Interviewer: The target is a DUF892 family protein from Geminicoccus, possibly just one domain of it: MPIHTLEDLYAQQLQDLFCGETQLCELVPTLRAAAGHKDLDKIFGDWIEQGLQRRHMLEQILGELGQETVASTASPIACIAQASEALIESIPEQDLRDAGLIAVAQRVTHYREAGYRALAPFAIFMKRKHDQHFIENSARESREAGEQLAQLATRTMHRAAAASYQMAG

The starting minibinder is: STAGMSPEQKKELEENKAKLRPLIAQLKSLLRAHEASPEPSIELQLRIADIMVEVARTIIRNKATPASVEKFEGKIKAL

This is the structural model for those sequences.
């Protein structure tokens, strides 16, 4: 679809985020199922609920712009999903697997935060205050999730390392 | 196909199938309700996600093959 206006570009960027959130709604249940640590399980549980709410809001905003949602097969989330599947298959020990899942999840939070932050100037310029609030909250929530995951990684790294040596000995 | 599987592998496969059958039946029921609704609720979608988590846990916990995981994920996307 040709992009001729700022509004067209805003809609295209919203469509990209909708596709990414849709792919995350498909991926995150698998991440949660593989998670061992209770705090990681809770983070992914929150992500499922937040992702569905974000998808709904993105669809509503696109509808207000007279635009449809678009399916896409090419996405950074698709690559992360493939890496996640390989990681789960290759790491049977739960503490070590959690360390890998946390690393993957941090990449997701950065993708989400960047995507929503990029939309804020569009919503501000177009004076779409409802959009702006949703977008800014979604970016903030994504950054906070990344901070939570970084803290969890720090708190759990010794267990992941110890699990590796315990299997050897 | 069960060709080339040991007796223990066949038993694990049948146990996995038995655990998955009620979850898949429940998932199908919820997905029919989802498709019947012009604007499905967030609550319904959360219930679907919970079942997807349980299916994935069953597959992972019982060391299901990558092919079975990929096949299941493909079925979910198709719905």
């Amino acid at each position: 679809m040709p992009i001729h206006t700022l509004e067209d570009l805003y809609a295209q960027q919203l469509q990209d985020l909708f596709c990414g959130e849709t792919q995350l709604c498909e991926l995150v249940p698998t991440l949660r199922a593989a998670a061992g640590h209770k705090d990681l399980d809770k983070i992914f549980g929150d992500w499922i609920e937040q992702g569905l709410q974000r998808r709904h809001m993105l669809e509503q905003i696109l509808g207000e712009l007279g635009q449809e949602t678009v399916a896409s097969t090419a996405s950074p989330i698709a690559c992360i999903a493939q890496a996640s599947e390989a990681l789960i298959e290759s790491i049977p020990e739960q503490d070590l697997r959690d360390a890998g899942l946390i690393a993957v999840a941090q990449r997701v939070t950065h993708y989400r935060e960047a995507g929503y932050r990029a939309l804020a100037p569009f919503a501000i310029f177009m004076k779409r205050k409802h959009d702006q609030h949703f977008i800014e909250n979604s970016a903030r929530e994504s950054r906070e999730a990344g901070e939570q995951l970084a803290q969890l990684a720090t708190r759990t790294m010794h267990r992941a390392a110890a699990a590796s040596y315990q299997m050897a000995g | 196909s069960t060709a080339g599987m040991s007796p223990e592998q066949k038993k694990e496969l049948e146990e996995n199938k038995a655990k998955l059958r009620p979850l898949i039946a429940q998932l199908k029921s919820l997905l029919r309700a989802h498709e019947a609704s012009p604007e499905p609720s967030i609550e319904l979608q959360l219930r679907i996600a919970d079942i997807m988590v349980e299916v994935a846990r069953t597959i992972i916990r019982n060391k299901a093959t990558p092919a079975s995981v990929e096949k299941f994920e493909g079925k979910i996307k198709a719905l």

All structures and binding effects here are computed, not measured.

The first variant makes two binder mutations, Leu46→Thr and Pro66→Lys. Leu46, in helix 2, rests against target Glu49 and Leu52; Pro66, in helix 3, has no steady contact. Is predicted binding stronger or weaker?

Designer: Weaker, so the start remains the reference, our best design so far. The variant has no reliable placement on the target. Threonine is shorter and more polar than leucine and may cover target Leu52 poorly, though Pro66→Lys could also contribute.

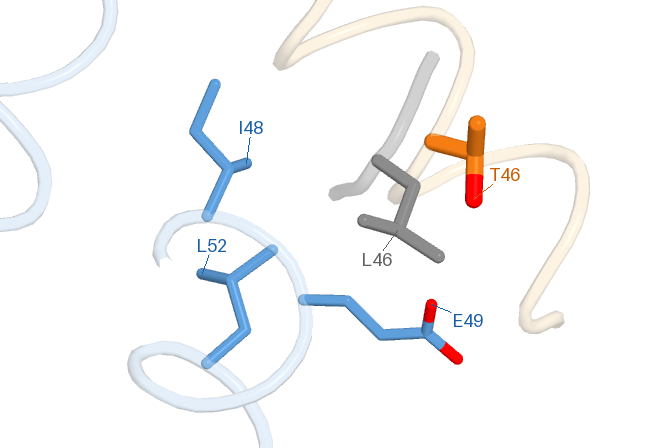
Leu46→Thr overlaid on the reference pose near target Ile48, Glu49 and Leu52, with the old side chain gray, the new one orange and target residues blue. Only one of the repeated predictions is pictured each time, with dashes for its possible hydrogen bonds; the text follows the consensus of the predictions, so the two can differ.

Interviewer: Next come Ile42→Thr, Gln45→Met and Arg57→Trp, all in helix 2. Ile42 touches target Leu52 and His56, and Gln45 touches Leu52. Arg57 lies against target Ala33, near the like-charged Arg32, and forms a salt bridge with Asp41. Is affinity left intact?

Designer: No, predicted affinity drops, and the pose is uncertain. Tryptophan cannot form that salt bridge and threonine offers less nonpolar surface, but the three effects can't be separated.

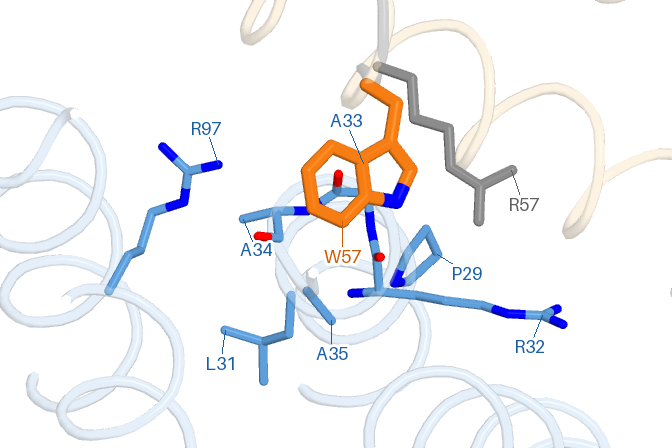
Arg57→Trp overlaid on the reference pose near target Arg32, Ala33 and Arg97.

Interviewer: Take Leu46→Ile with Arg57→Lys, at the positions touching target Leu52 and Asp41 respectively. Would this variant outcompete the reference?

Designer: No, it is predicted to lose, with no settled pose. Both mutations keep the chemical class, so shape may matter: isoleucine branches nearer the backbone, and lysine has less reach than arginine.

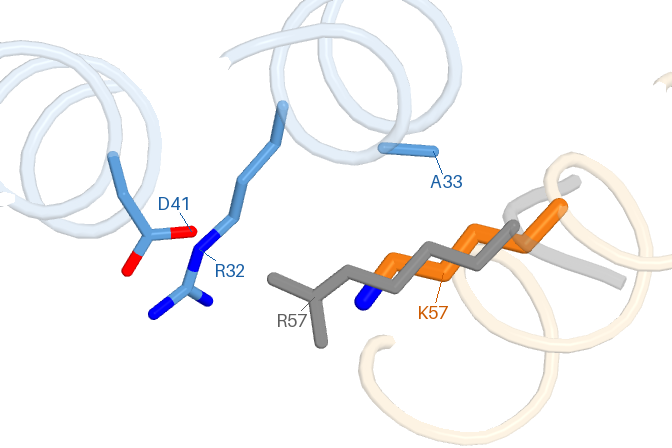
Arg57→Lys overlaid on the reference pose near target Arg32, Ala33 and Asp41.

Interviewer: Lys28, in binder helix 1, makes no steady target contact. Does Lys28→Leu favor binding or disfavor it?

Designer: The prediction disfavors it, and the binder isn't placed with confidence. The contacts don't explain why.

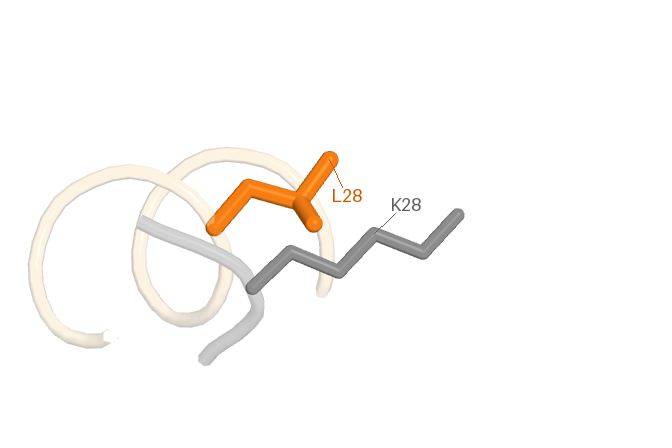
Lys28→Leu overlaid on the reference pose, with no target residue close enough to draw.

Interviewer: Val53, in helix 2, nestles against target Pro29, Arg32 and Ala33. How would Val53→Gln change the interaction?

Designer: It is expected to weaken it, leaving no dependable pose. Proline and alanine make a largely nonpolar patch, which probably suits compact valine better than a longer, polar side chain.

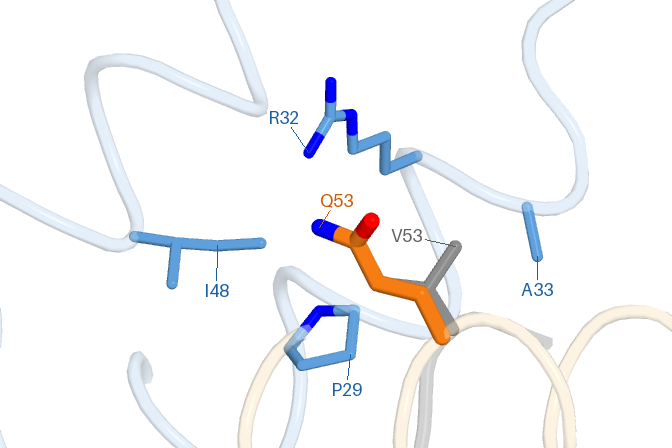
Val53→Gln overlaid on the reference pose near target Pro29, Arg32 and Ala33.

Interviewer: Now combine Leu46→His, Val53→Asp and Arg57→Trp, which alter the contacts with target Leu52, Pro29 and Asp41 respectively. Stronger or weaker?

Designer: Weaker in the prediction, with the placement unresolved. Two hydrophobic side chains turn polar and the salt-bridging charge disappears. Any of these could be responsible.

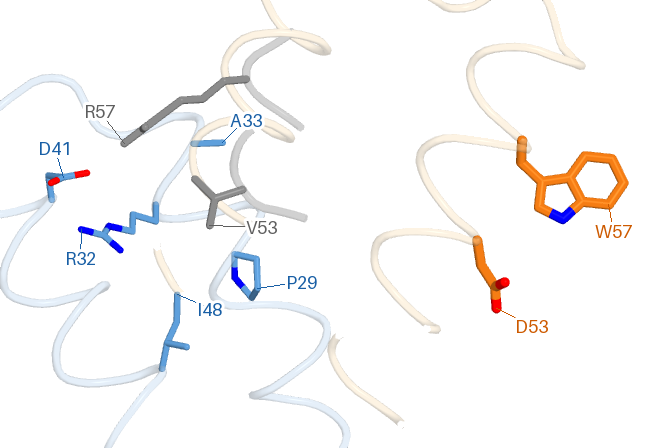
Val53→Asp and Arg57→Trp overlaid on the reference pose near target Pro29, Arg32, Ala33 and Asp41.

Interviewer: Ile60, further along helix 2, sits against target Ala33, Ala34 and Ile88. Does Ile60→Val preserve affinity?

Designer: No, computed affinity falls, and no clear pose emerges. Valine is only one carbon smaller, but that may leave this hydrophobic patch underfilled.

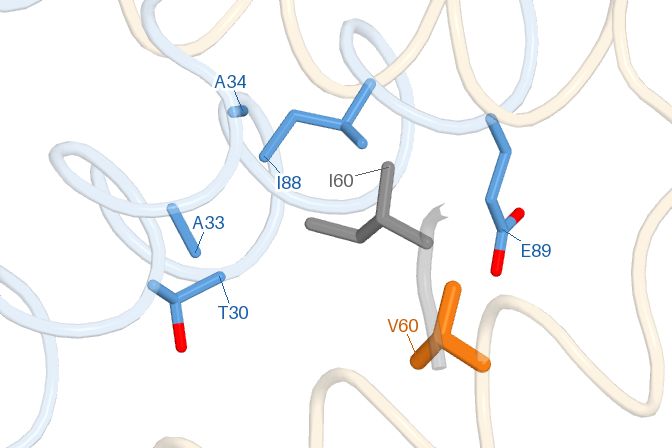
Ile60→Val overlaid on the reference pose near target Ala33, Ala34 and Ile88.

Interviewer: Consider Gln45→Arg, Met52→Gln and Glu73→Leu. Gln45 touches target Leu52, and binder Met52 touches target Pro29. Glu73, in helix 3, lies near the like-charged target Glu85. Would this variant beat the reference?

Designer: No, it would be expected to lose, and its pose is doubtful. Removing a repulsion might help, but adding charge beside target Leu52 or polarity beside Pro29 may cost more.

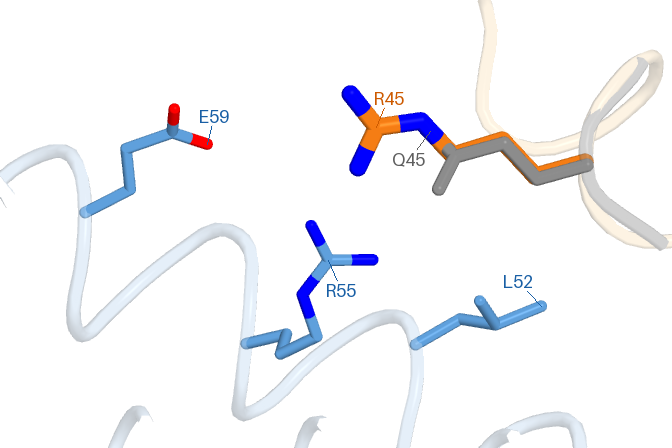
Gln45→Arg near target Leu52, Arg55 and Glu59.

Interviewer: Asp50, in helix 2, only grazes target Arg32, and Lys77, in helix 3, has no steady contact. Do Asp50→Glu and Lys77→Arg favor binding?

Designer: They are predicted to disfavor it, with no trustworthy placement. Both charges are preserved, and such sparse contacts offer no explanation.

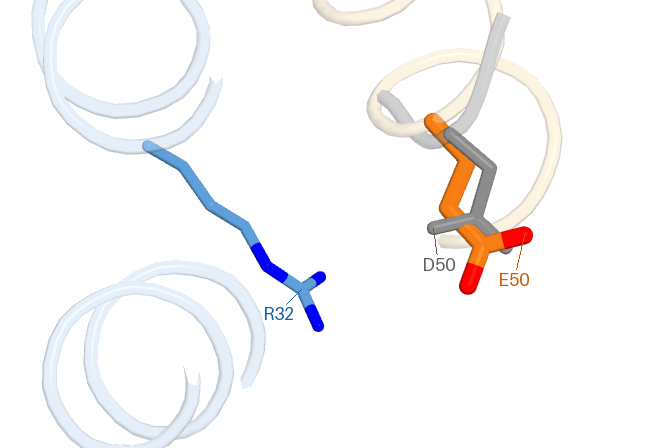
Asp50→Glu overlaid on the reference pose near target Arg32.

Interviewer: What would Val53→Ile with Lys77→Asn do to the interaction? Of the original pair, only Val53 touches the target, around Pro29 and Ala33.

Designer: The modelled interaction weakens, and the pose is uncertain. Isoleucine is nonpolar but, like glutamine, larger than valine, so space may be tight. Lys77→Asn could share the blame.

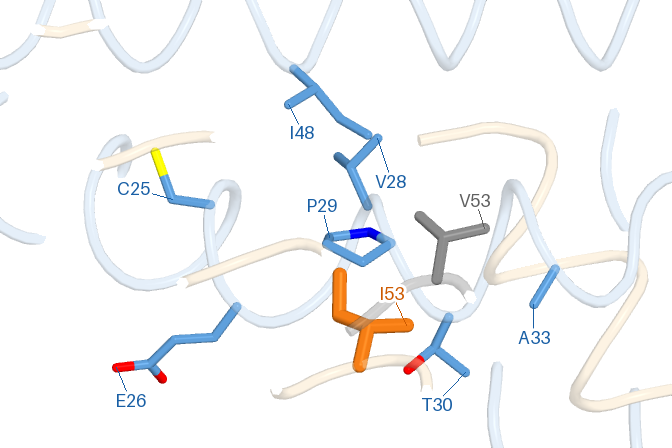
Val53→Ile overlaid on the reference pose near target Pro29, Thr30 and Ala33.

Interviewer: Then Arg57→Met, Ile60→Phe and Glu73→Lys. The old residues pair with target Asp41, rest on Ile88 and sit near Glu85, respectively. Is binding stronger or weaker?

Designer: Predicted weaker, without a firm pose. Lysine could attract target Glu85, but methionine gives up the salt bridge, and a rigid phenyl ring may fit poorly where isoleucine sat.

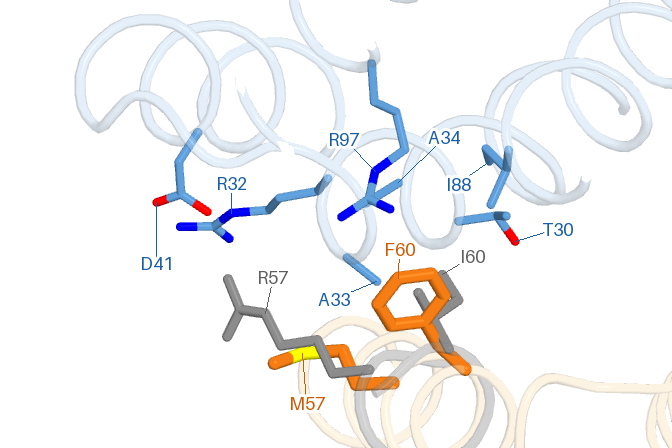
Ile60→Phe and Arg57→Met overlaid on the reference pose near target Ala33, Ala34, Asp41 and Ile88.

Interviewer: Gln45 meets target Leu52, while Ala56, also in helix 2, just brushes target Thr30 and Ala33. Does affinity hold with Gln45→Met and Ala56→Val?

Designer: No, it drops in the prediction, and the placement is unreliable. Methionine seems a reasonable neighbor for leucine, but valine could crowd the target or strain the binder's helix. Neither mutation is isolated.

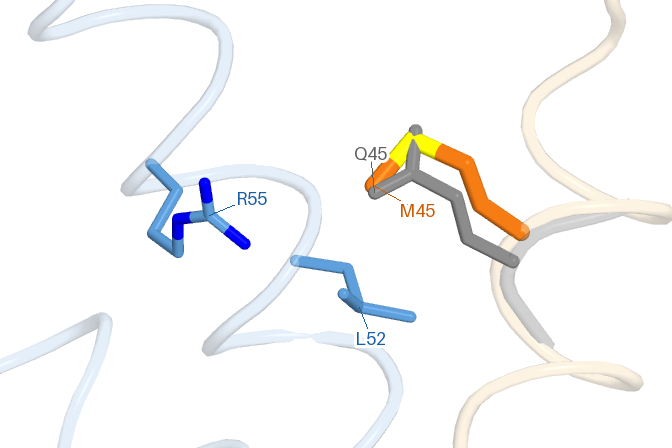
Gln45→Met overlaid on the reference pose near target Leu52 and Arg55.

Interviewer: Next are Lys28→Leu, Leu44→Lys and Asp50→Asn. Neither Lys28 nor Leu44, in helix 2, steadily touches the target, and Asp50 grazes target Arg32. Would this variant outcompete the reference?

Designer: Yes, by a large predicted margin, and it becomes the reference. Helix 1 now engages: Leu28 lies against target Glu26, binder Arg32 forms a salt bridge with that glutamate, and binder Glu35 rests on target Arg55 and pairs with its charge. Lys44 makes no steady contact, and Asn50 still only grazes target Arg32. A second helix at the interface probably explains the gain. Since Lys28→Leu alone fared worse, it evidently needs one or both companions, if it contributes.

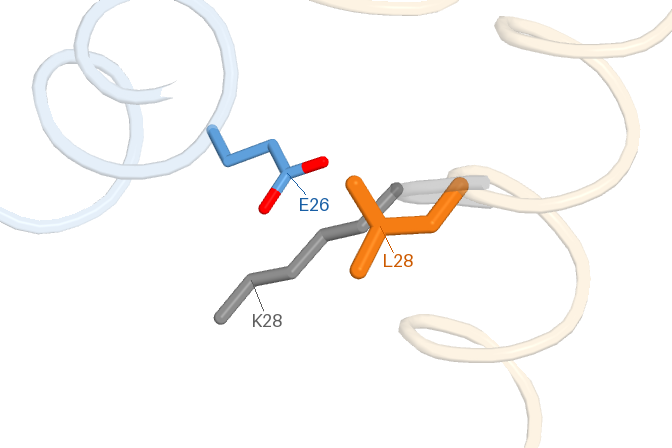
Lys28→Leu near target Glu26, with the previous binder overlaid on the new pose.

Interviewer: From there, take Leu28→Met and Arg61→Lys. Leu28 touches target Glu26, and Arg61, in helix 2, hydrogen-bonds to the backbone of Ala35 in a target loop. Is binding favored or disfavored?

Designer: Strongly disfavored in the prediction, so neither is kept. Met28 still touches target Glu26. Lys61 hydrogen-bonds to target Gln94 instead and sits near the positive Arg97. That repulsion may hurt, as may methionine's greater flexibility.

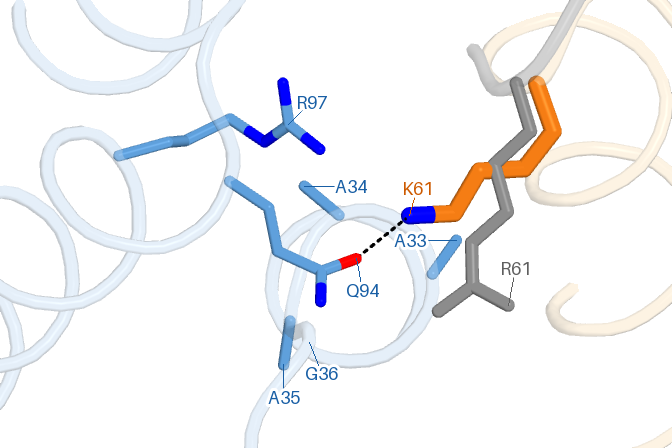
Arg61→Lys near target Ala35, Gln94 and Arg97.

Interviewer: Pro22 and Ala25, in helix 1, have no steady target contacts. How would Pro22→Val with Ala25→Asp change the interaction?

Designer: It is predicted to strengthen it, making this the reference. Neither new residue steadily touches the target, but contacts shift elsewhere. Binder Leu31 now meets target Glu26. Binder Glu35 trades its salt bridge with target Arg55 for a backbone hydrogen bond and comes near the like-charged Glu26. Binder Arg57 and Arg61 lose hydrogen bonds to the target backbone. Replacing proline may let helix 1 settle differently, but these mixed changes don't clearly explain the gain.

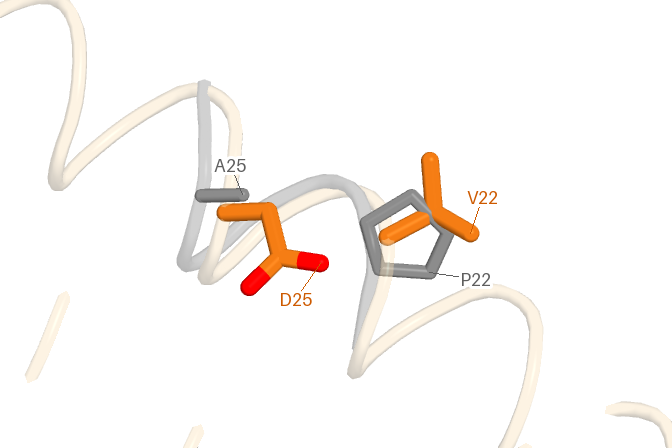
Pro22→Val and Ala25→Asp, with no target residue close enough to draw.

Interviewer: Now Leu31→Val, Glu35→Asp and Ile42→Ala. Leu31 touches target Glu26, Glu35 lies against target Arg55, and Ile42 covers target Leu52, Gln53 and His56. Stronger or weaker?

Designer: Far weaker by prediction, with no reliable pose, so the reference stands. All three side chains get shorter, which probably loosens the fit across both helices, while aspartate keeps a negative charge near target Glu26.

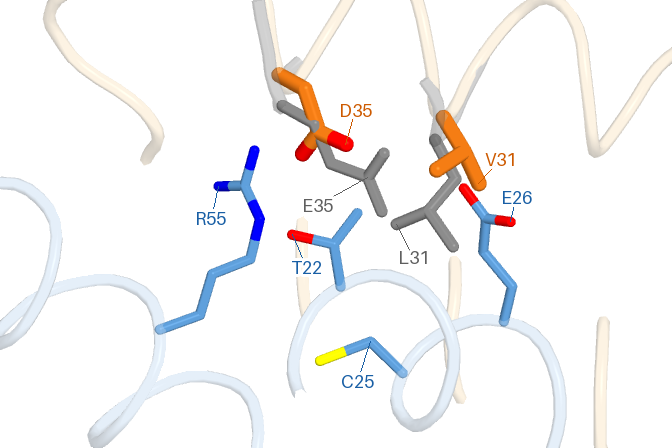
Glu35→Asp and Leu31→Val overlaid on the reference pose near target Thr22, Cys25, Glu26 and Arg55.

Interviewer: Binder Glu35 rests on target Arg55, with a backbone hydrogen bond to it, and is close to the negative Glu26. Does Glu35→Phe leave affinity intact?

Designer: Predicted affinity actually increases, and the mutation is kept. Phe35 lies against target Thr22, Cys25, Leu52 and Arg55, although binder Leu31 loses its contact with target Glu26. The ring probably fills a partly nonpolar patch while removing a charge repulsion.

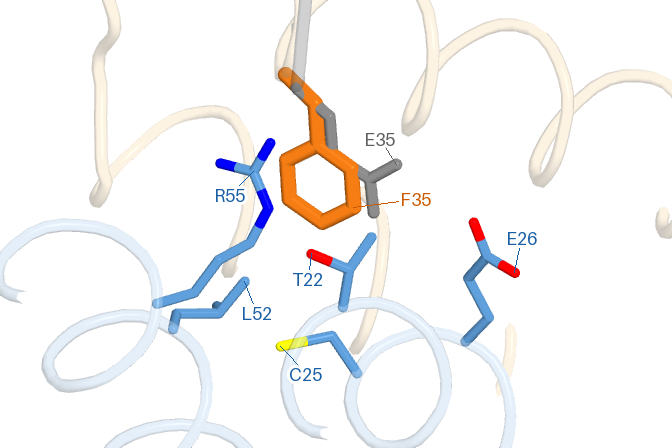
Glu35→Phe near target Thr22, Cys25, Glu26, Leu52 and Arg55.

Interviewer: Which design comes out best overall?

Designer: That last variant, which carries Pro22→Val, Ala25→Asp, Lys28→Leu, Glu35→Phe, Leu44→Lys and Asp50→Asn. It is predicted to bind far better than the start, with a confidently modelled interface. Its sequence is: STAGMSPEQKKELEENKAKLRVLIDQLLSLLRAHFASPEPSIEKQLRIANIMVEVARTIIRNKATPASVEKFEGKIKAL

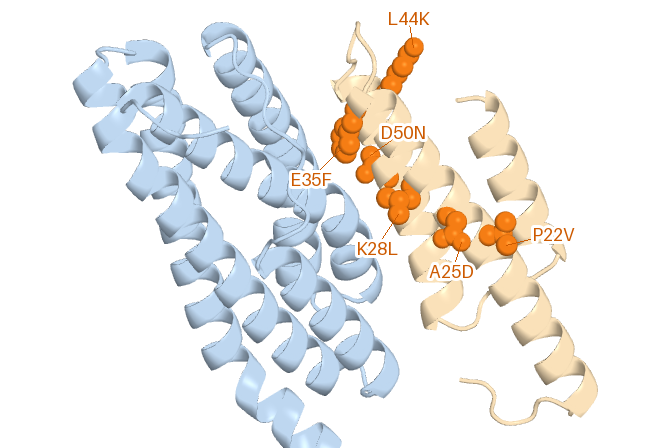
The final complex, with the target pale blue, the binder pale orange and side chains that differ from the start as orange spheres.

Interviewer: What does this target want from a binder?

Designer: The predictions favor two helices against its helical face. On binder helix 1, they favor an aromatic ring at 35 against target Thr22, Cys25, Leu52 and Arg55, with Leu28 and a positive Arg32 meeting target Glu26.

On binder helix 2, they favor well-fitted, mostly nonpolar side chains: Ile42 at target Gln53 and His56, Gln45 and Leu46 at target Leu52, Met52 and compact Val53 at target Pro29, and Ile60 at target Ala33, Ala34 and Ile88. Binder Arg57 supplies the salt bridge to target Asp41. Val22, Asp25, Lys44 and Asn50 make little or no contact but arrived with predicted gains, so they are worth keeping.

Single mutations argue against a longer polar residue at 53, a smaller one at 60, and glutamate at 35 in place of the ring. Combined mutations warn, less certainly, against replacing Leu46, Arg57 or Arg61, or shortening Ile42. Even chemically similar substitutions often lower predicted binding here, so shape appears to matter as well as charge and polarity.